# Changing an antibody Fv against an HPt domain-containing protein

Target, an HPt domain-containing protein from Bacteroidota: MKTDLTYLKNMSAGNKELVVEMIGIFKTQVEEFVEDMNHLYDTQQYEALGKLAHKAKSSISIMGLNDLATELKSFENMAKAGIEPEKYPAFIARFREETAEAVDELEEVSNNIDIYF

Starting antibody: VH: EVQLQESGPSLVKPSQTLSLTCSVTGDSISDDAWSWIRKFPGNKLEYMGYIYGYDRSKYHPSLKSRISITRDTSKNQYYLQLNSVTTEDTATYYCASDDPDVWGAGTTVTVSS VL: DIVLTQSPATLSVTPGDSVSLSCRASQSIADELHWYQQKSHESPRLLIKYGDELMSGIPSRFSGSGSGTDFTLSINSVETEDFGMYFCQQGLFSFWTFGGGTKLEIK

Folding the sequences together gives this model.
Amino acid sequence: MKTDLTYLKNMSAGNKELVVEMIGIFKTQVEEFVEDMNHLYDTQQYEALGKLAHKAKSSISIMGLNDLATELKSFENMAKAGIEPEKYPAFIARFREETAEAVDELEEVSNNIDIYF
Amino acid sequence: EVQLQESGPSLVKPSQTLSLTCSVTGDSISDDAWSWIRKFPGNKLEYMGYIYGYDRSKYHPSLKSRISITRDTSKNQYYLQLNSVTTEDTATYYCASDDPDVWGAGTTVTVSS
Amino acid sequence: DIVLTQSPATLSVTPGDSVSLSCRASQSIADELHWYQQKSHESPRLLIKYGDELMSGIPSRFSGSGSGTDFTLSINSVETEDFGMYFCQQGLFSFWTFGGGTKLEIK
Repeated sequence: MKTDLTYLKNMSAGNKELVVEMIGIFKTQVEEFVEDMNHLYDTQQYEALGKLAHKAKSSISIMGLNDLATELKSFENMAKAGIEPEKYPAFIARFREETAEAVDELEEVSNNIDIYF
Repeated sequence: EVQLQESGPSLVKPSQTLSLTCSVTGDSISDDAWSWIRKFPGNKLEYMGYIYGYDRSKYHPSLKSRISITRDTSKNQYYLQLNSVTTEDTATYYCASDDPDVWGAGTTVTVSS
Repeated sequence: DIVLTQSPATLSVTPGDSVSLSCRASQSIADELHWYQQKSHESPRLLIKYGDELMSGIPSRFSGSGSGTDFTLSINSVETEDFGMYFCQQGLFSFWTFGGGTKLEIK
């Protein structure tokens, strides 16, 4: 799995309903990050885009997506400096694709909660 | 440069709706995140929620059934509504910006019969 | 919910002392730990964001460290203006919590 369930297991303390709720919150969060990243890029608000990437990095890192978190750190730095904006759509697309895969894994977990928890 | 000022009633009766306004000068509220935080008697702080982006609001789960945070960009104001208040909602309420970190002076609201 | 435990509850020092304030999270919050100061009759003020990022306008005698579960706010050579309450705060997944605070007071 791309995702690491350790955080969910620790925070829920065996509460399966809480795990399902936390997965739902994460899913909504990443969808909003993608929408906001595209909007900030489209309106050339690159400093704000970099701040959003930093916020997204925390959620991504805690769920075990370490390679994506590393790329988000690089993207954060580029966006805050406003350099190479022609590369930003590729970073946003990768974020969308990788978080979609992570969400698919977590939906499998949510639908089969007794297997994983 | 950025300044925030809370306004609203200082006394609200139980079961009513608490409505507060944050007036912002020196920046546009169309960008960034704009928060409401409260401090209870006894110095306990609670982050209530914020509004950002395309008028998206995020609320603390413990408040989600009775809180609303909205904004009016034409007035450069954003608002807190807290429904069905009890005496436990007695607190000092602050509005705050995220970046830069600027807070209003706070407004004390007492919920009492 | 994630619990933030601040220690000590009260720290009595003489101006010029260096101090460390602790904030421990009940489980990992990555770097999503922020430090606030609140002096008597003032609004809270953000000192440190994301564990170690010093906010603009905050004196360099303040610093933050830590990640995961253990975080520290350090004040190198406390000044009289630093006395007051210090709170840590996290907001991972919109489960915002504050610590109970540490009171920094004159000895």

The site is mostly helical. It includes a hydrophobic patch (Y7, M11, M22, I25, F26, I62, M63), an acidic stretch (E32, E35, D36) and the lysines K51, K55 and K80. Numbering runs sequentially along each chain.

All structures and binding outcomes here are computed predictions, not laboratory measurements. Each variant is made from, and compared with, the best design so far.

## Heavy-chain Y to L at position 50, Y to V at 52, K to E at 58; light-chain L to A at 92

Heavy-chain Y50 hydrogen-bonds to target K55, while Y52 and K58 engage target E32. Light-chain L92 rests against target Y7, S58 and I62. Should we expect these changes to boost binding?

Result: No, expect a decline. The variant cannot be placed reliably. Losing two hydroxyls and setting an acid beside an acid are plausible costs.

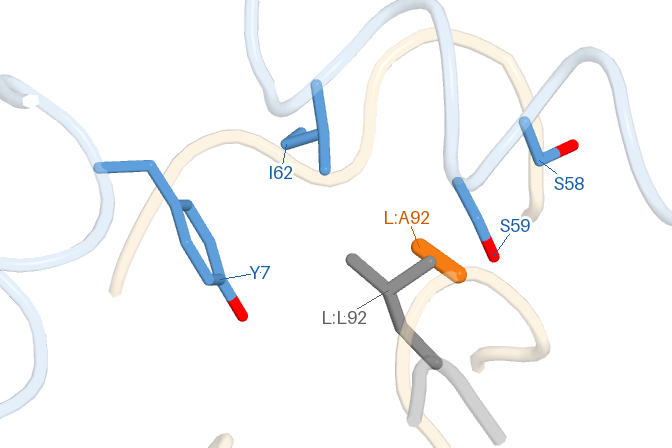
Light-chain L to A at position 92, overlaid on the earlier pose, with the old side chain gray, the new orange, and target Y7, S58, S59 and I62 blue. In every panel, a dashed line is a polar contact in that particular model; a bond that most other predictions lack is treated as absent in the text.

## Heavy-chain R to Y at position 56; light-chain D to W at 31, Y to W at 50

Heavy-chain R56 forms salt bridges with target E35 and D36. Light-chain D31 hydrogen-bonds to target S58, and light-chain Y50 meets target H54. Do these changes strengthen the antibody's hold?

Result: No, predicted binding gets weaker. No dependable pose emerges. Tyrosine cannot form salt bridges, and the tryptophans may be too bulky.

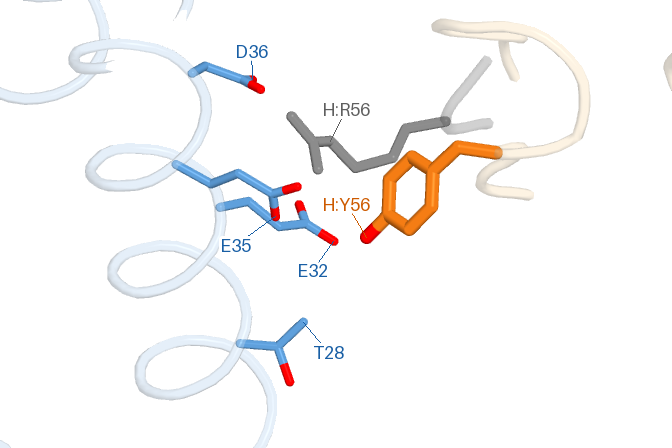
Heavy-chain R to Y at position 56, overlaid on the earlier pose near target E32, E35 and D36.

## Light-chain S to L at position 28

S28 only grazes target Y7 and I62. True or false: this change would favor binding.

Result: False; predicted binding is about the same, and the starting design stays. Leucine merely brushes target Y7, probably burying little surface. The pose shifts, trading a salt bridge to target K51 for one to K55.

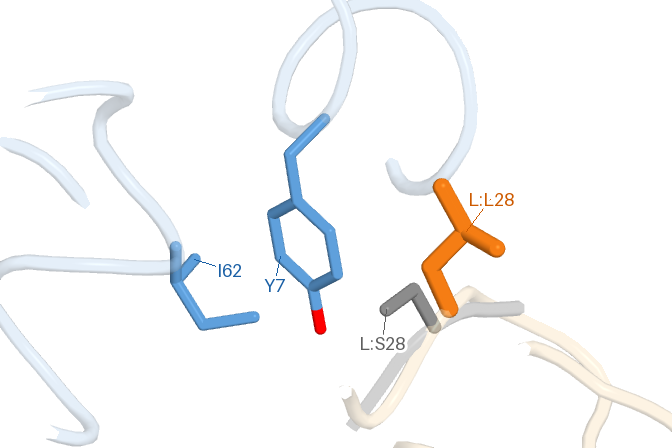
Light-chain S to L at position 28, with target Y7 and I62.

## Heavy-chain D to G at position 55

D55, in CDR-H2, makes no lasting target contact. Tighter or looser binding after this change?

Result: Far tighter, by prediction, and the change is kept. Glycine makes no contact either, but the pose shifts. Heavy-chain Y52 settles against target L52 and K55, and heavy-chain Y54 moves its hydrogen bond from target H39 to D36. Glycine may let the loop turn more easily, or removing a negative charge may ease approach to the acidic stretch.

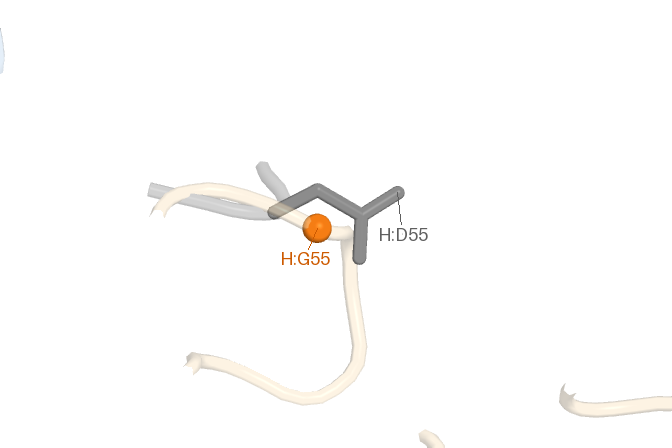
Heavy-chain D to G at position 55, with the old binder overlaid on the new pose.

## Heavy-chain Y to N at position 54; light-chain F to M at 93, F to K at 95

Heavy-chain Y54 contacts target D36 and L40. Light-chain F93 sits in the hydrophobic patch, and F95 lies against target E21 and I25. Do these changes favor or disfavor binding?

Result: They disfavor predicted binding. Heavy-chain N54 keeps the hydrogen bond to target D36 but loses L40. Light-chain M93 still reaches the patch, while K95 hardly meets target E21. The lost aromatic packing probably matters.

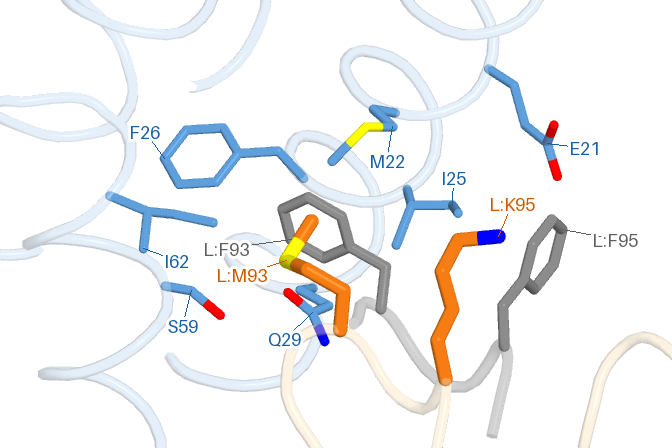
Light-chain F to M at position 93 and F to K at 95, with target E21, I25, F26 and I62.

## Heavy-chain Y to N at position 52, R to Y at 56, K to R at 58; light-chain F to Y at 93

Heavy-chain Y52 leans on target L52 and K55, while heavy-chain R56 and K58 pair with the acidic stretch. Light-chain F93 occupies the hydrophobic patch. Should we expect a boost?

Result: No, expect a steep decline. The pose is uncertain. Losing the R56 salt bridges and putting a hydroxyl among nonpolar residues could both contribute.

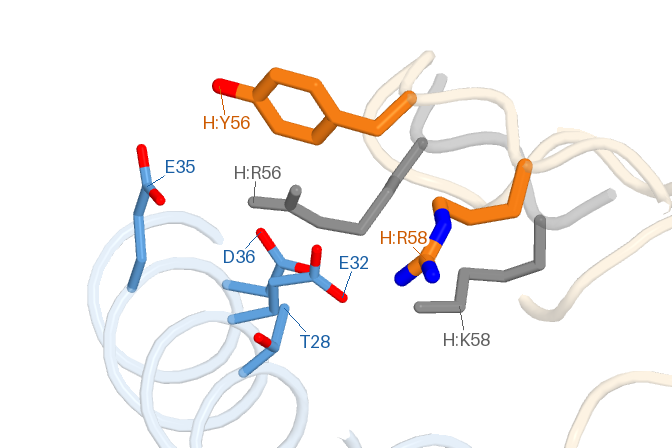
Heavy-chain R to Y at position 56 and K to R at 58, overlaid on the earlier pose near target E32, E35 and D36.

## Heavy-chain D to N at position 31, D to G at 32, Y to N at 54

D31 contacts target E47 and K51, D32 skims that lysine, and Y54 engages target D36 and L40. Do these changes strengthen the hold?

Result: No, modelled binding weakens. The pose shifts, and none of the new residues makes firm contact. Any relief from repulsion by target E47 seems outweighed by lost packing.

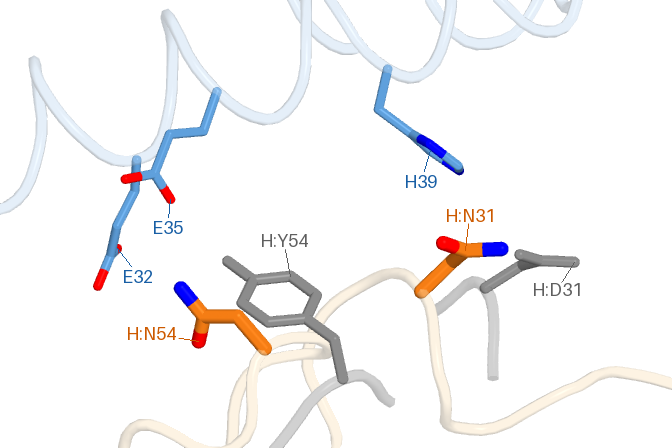
Heavy-chain Y to N at position 54 and D to N at 31, with target E32, E35 and H39.

## Heavy-chain R to Y at position 56; light-chain A to V at 30, F to Y at 93, F to I at 95

Heavy-chain R56 bridges to target E32, E35 and D36. Light-chain A30, F93 and F95 all touch the hydrophobic patch. True or false: these changes would favor binding.

Result: False; they are predicted to disfavor it strongly. No trustworthy pose is found, as with each earlier replacement of heavy-chain R56. This suggests the arginine is an anchor, although no variant isolates it.

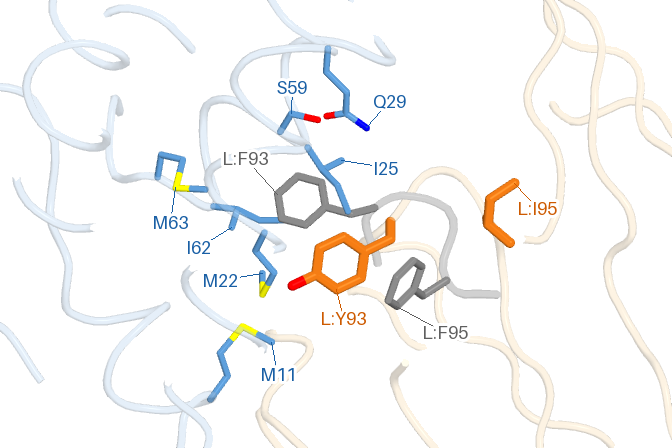
Light-chain F to Y at position 93 and F to I at 95, overlaid on the earlier pose near target M22, I25 and I62.

## Heavy-chain D to T at position 32, Y to K at 54, D to E at 98; light-chain F to Y at 93

Heavy-chain D32 grazes target K51, Y54 meets target D36 and L40, and D98 pairs with target K55. Light-chain F93 fills the hydrophobic patch. Tighter or looser?

Result: Far looser, as modelled. Heavy-chain E98 preserves the salt bridge, but the pose shifts and K54 only brushes target H39. Light-chain Y93 loses target M22, I62 and M63, perhaps because its hydroxyl is costly to bury.

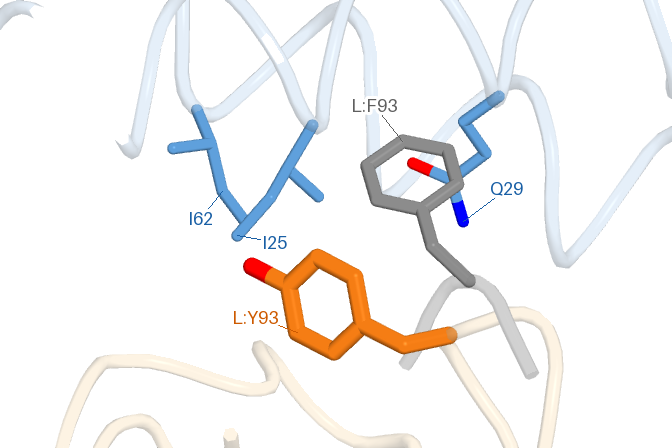
Light-chain F to Y at position 93, with target I25, Q29 and I62.

## Heavy-chain D to N at position 99; light-chain I to Y at 29, A to L at 30, F to L at 95

Heavy-chain D99 skims target K51. Light-chain I29 and A30 contact target Y7, and F95 meets target E21 and I25. Do these changes favor or disfavor binding?

Result: They favor predicted binding and are all carried forward. Light-chain L30 packs against target Y7 and hydrogen-bonds to it through its backbone. The other new residues touch little, so L30 is a plausible but unproven contributor.

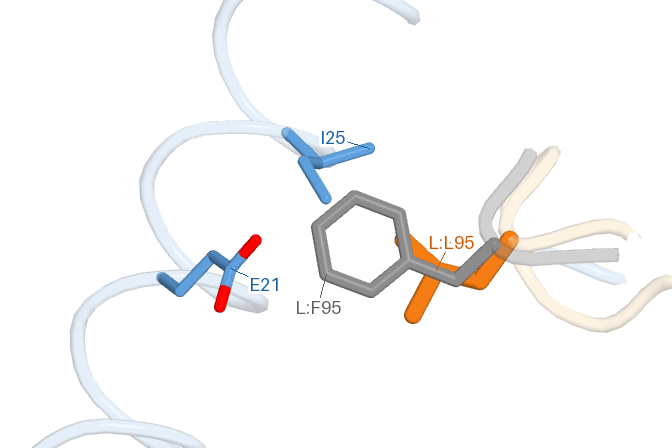
Light-chain F to L at position 95, with target E21 and I25.

## Heavy-chain S to D at position 30, D to S at 31; light-chain F to P at 93

Heavy-chain S30 grazes target Q45 and A48, and D31 meets target E47. Light-chain F93 nestles among target M22, I25, F26, S59, I62 and M63. Should we expect a boost?

Result: No, expect a large decline. The pose shifts, and the new residues make glancing contact at most. Proline probably cannot fill the space the aromatic ring leaves, and may distort the loop.

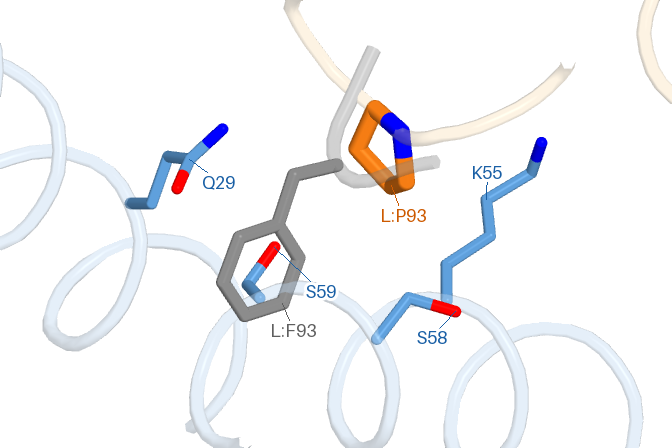
Light-chain F to P at position 93, with target Q29, K55, S58 and S59.

## Light-chain Y to I at position 29, E to R at 32

Light-chain Y29 and E32 lightly touch target Y7 and S58, respectively. Do these changes strengthen the hold?

Result: Yes, predicted binding strengthens, and both are kept. Light-chain R32 hydrogen-bonds to the backbone of target S58. The restored I29 makes no stable contact but may help shape the loop, since its neighbor S28 gains a backbone hydrogen bond to target Y7.

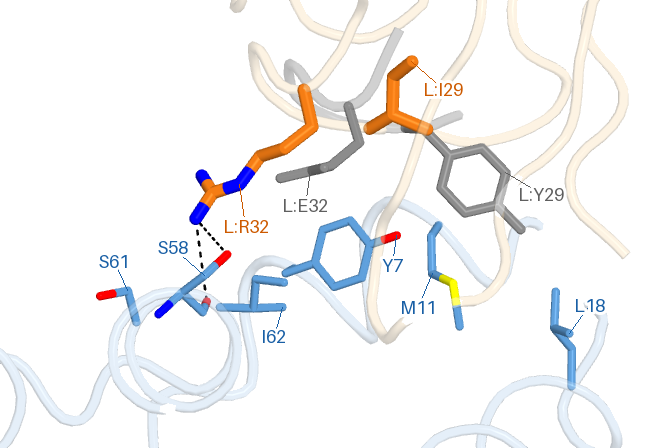
Light-chain E to R at position 32 and Y to I at 29, with target Y7, S58 and I62.

## Heavy-chain N to D at position 99; light-chain R to E at 32, L to F at 33

Heavy-chain N99 and light-chain L33 lack lasting contacts, while light-chain R32 bonds to target S58. True or false: these changes would favor binding.

Result: True, by prediction, and all are kept. Heavy-chain D99 contacts target K51 and forms a salt bridge with K80. Light-chain E32 hydrogen-bonds to target S58. Light-chain F33 stays off the target but may reposition its loop, as L30 now also reaches target S61 and I62. The contributions cannot be separated.

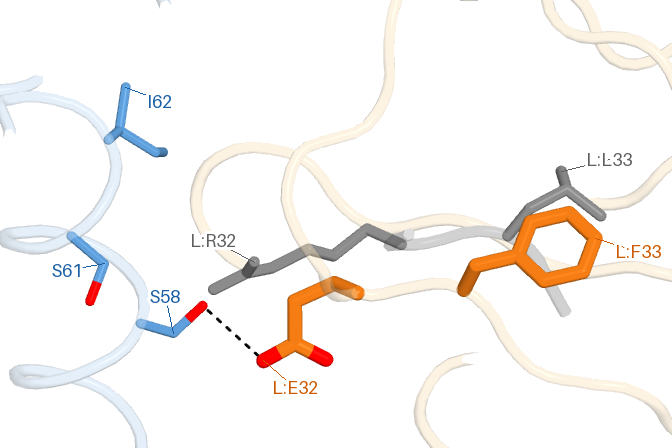
Light-chain R to E at position 32 and L to F at 33, with target S58, S61 and I62.

## Heavy-chain D to L at position 98

D98, in CDR-H3, forms a salt bridge with target K55. Tighter or looser after this change?

Result: Far looser in the prediction. Leucine scarcely reaches target K55, and heavy-chain D31 and D99 lose backbone hydrogen bonds to target K51. The charge pair probably steadies these surrounding contacts too.

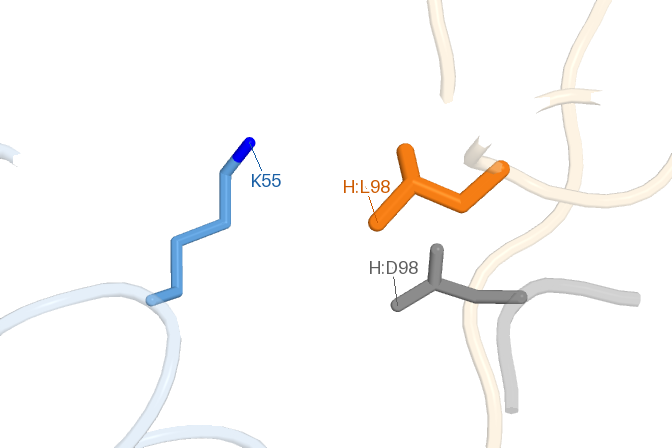
Heavy-chain D to L at position 98, with target K55.

## Light-chain L to A at position 30, F to M at 93

L30 covers target Y7, S61 and I62. F93 lies in the hydrophobic patch, its backbone hydrogen-bonded to target Q29. Do these changes favor or disfavor binding?

Result: They strongly disfavor predicted binding. Alanine retains only target Y7. Methionine stays in the patch but loses target Q29 and S59, suggesting that shape matters as well as hydrophobicity.

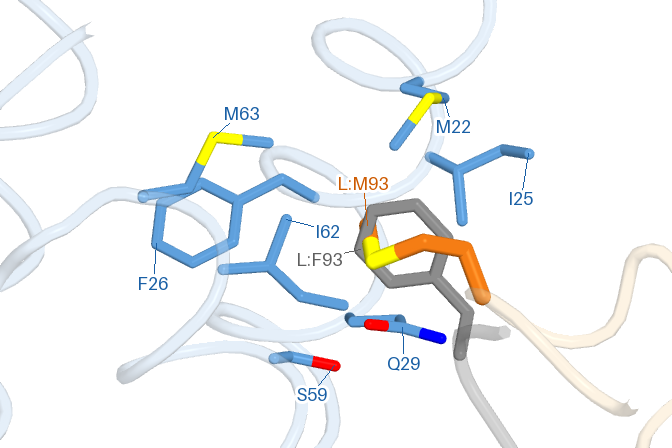
Light-chain F to M at position 93, with target M22, I25, F26, Q29 and I62.

## The final design and what the target wants

The best design overall is: VH: EVQLQESGPSLVKPSQTLSLTCSVTGDSISDDAWSWIRKFPGNKLEYMGYIYGYGRSKYHPSLKSRISITRDTSKNQYYLQLNSVTTEDTATYYCASDDPDVWGAGTTVTVSS VL: DIVLTQSPATLSVTPGDSVSLSCRASQSILDEFHWYQQKSHESPRLLIKYGDELMSGIPSRFSGSGSGTDFTLSINSVETEDFGMYFCQQGLFSLWTFGGGTKLEIK

Its interface is modelled with confidence, and its predicted binding is far better than at the start. It retains heavy-chain D to G at position 55 and light-chain A to L at 30, L to F at 33 and F to L at 95.

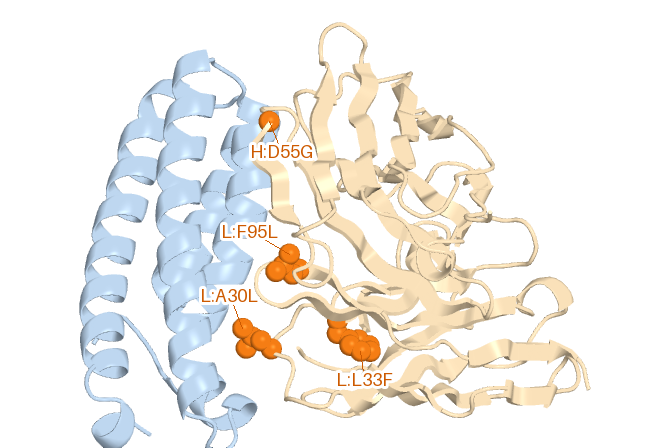
The final complex, with the target pale blue, the binder pale orange and side chains that differ from the start as orange spheres.

On the heavy chain, the predictions favor complementary charges: D98 against target K55, D99 near target K51 and K80, and R56 and K58 facing the acidic stretch. They also favor tyrosines at 52 and 54 for packing, with glycine at 55. Only G55 and D98 are supported by single changes.

On the light chain, they favor F93, L92 and L30 against the hydrophobic patch, and a side chain at 32 that can hydrogen-bond to target S58, where either charge appears workable.

They disfavor replacing the acid at heavy-chain 98 with a nonpolar residue. With less certainty, they also argue against removing heavy-chain R56 or Y54, or putting tyrosine, methionine or proline at light-chain 93.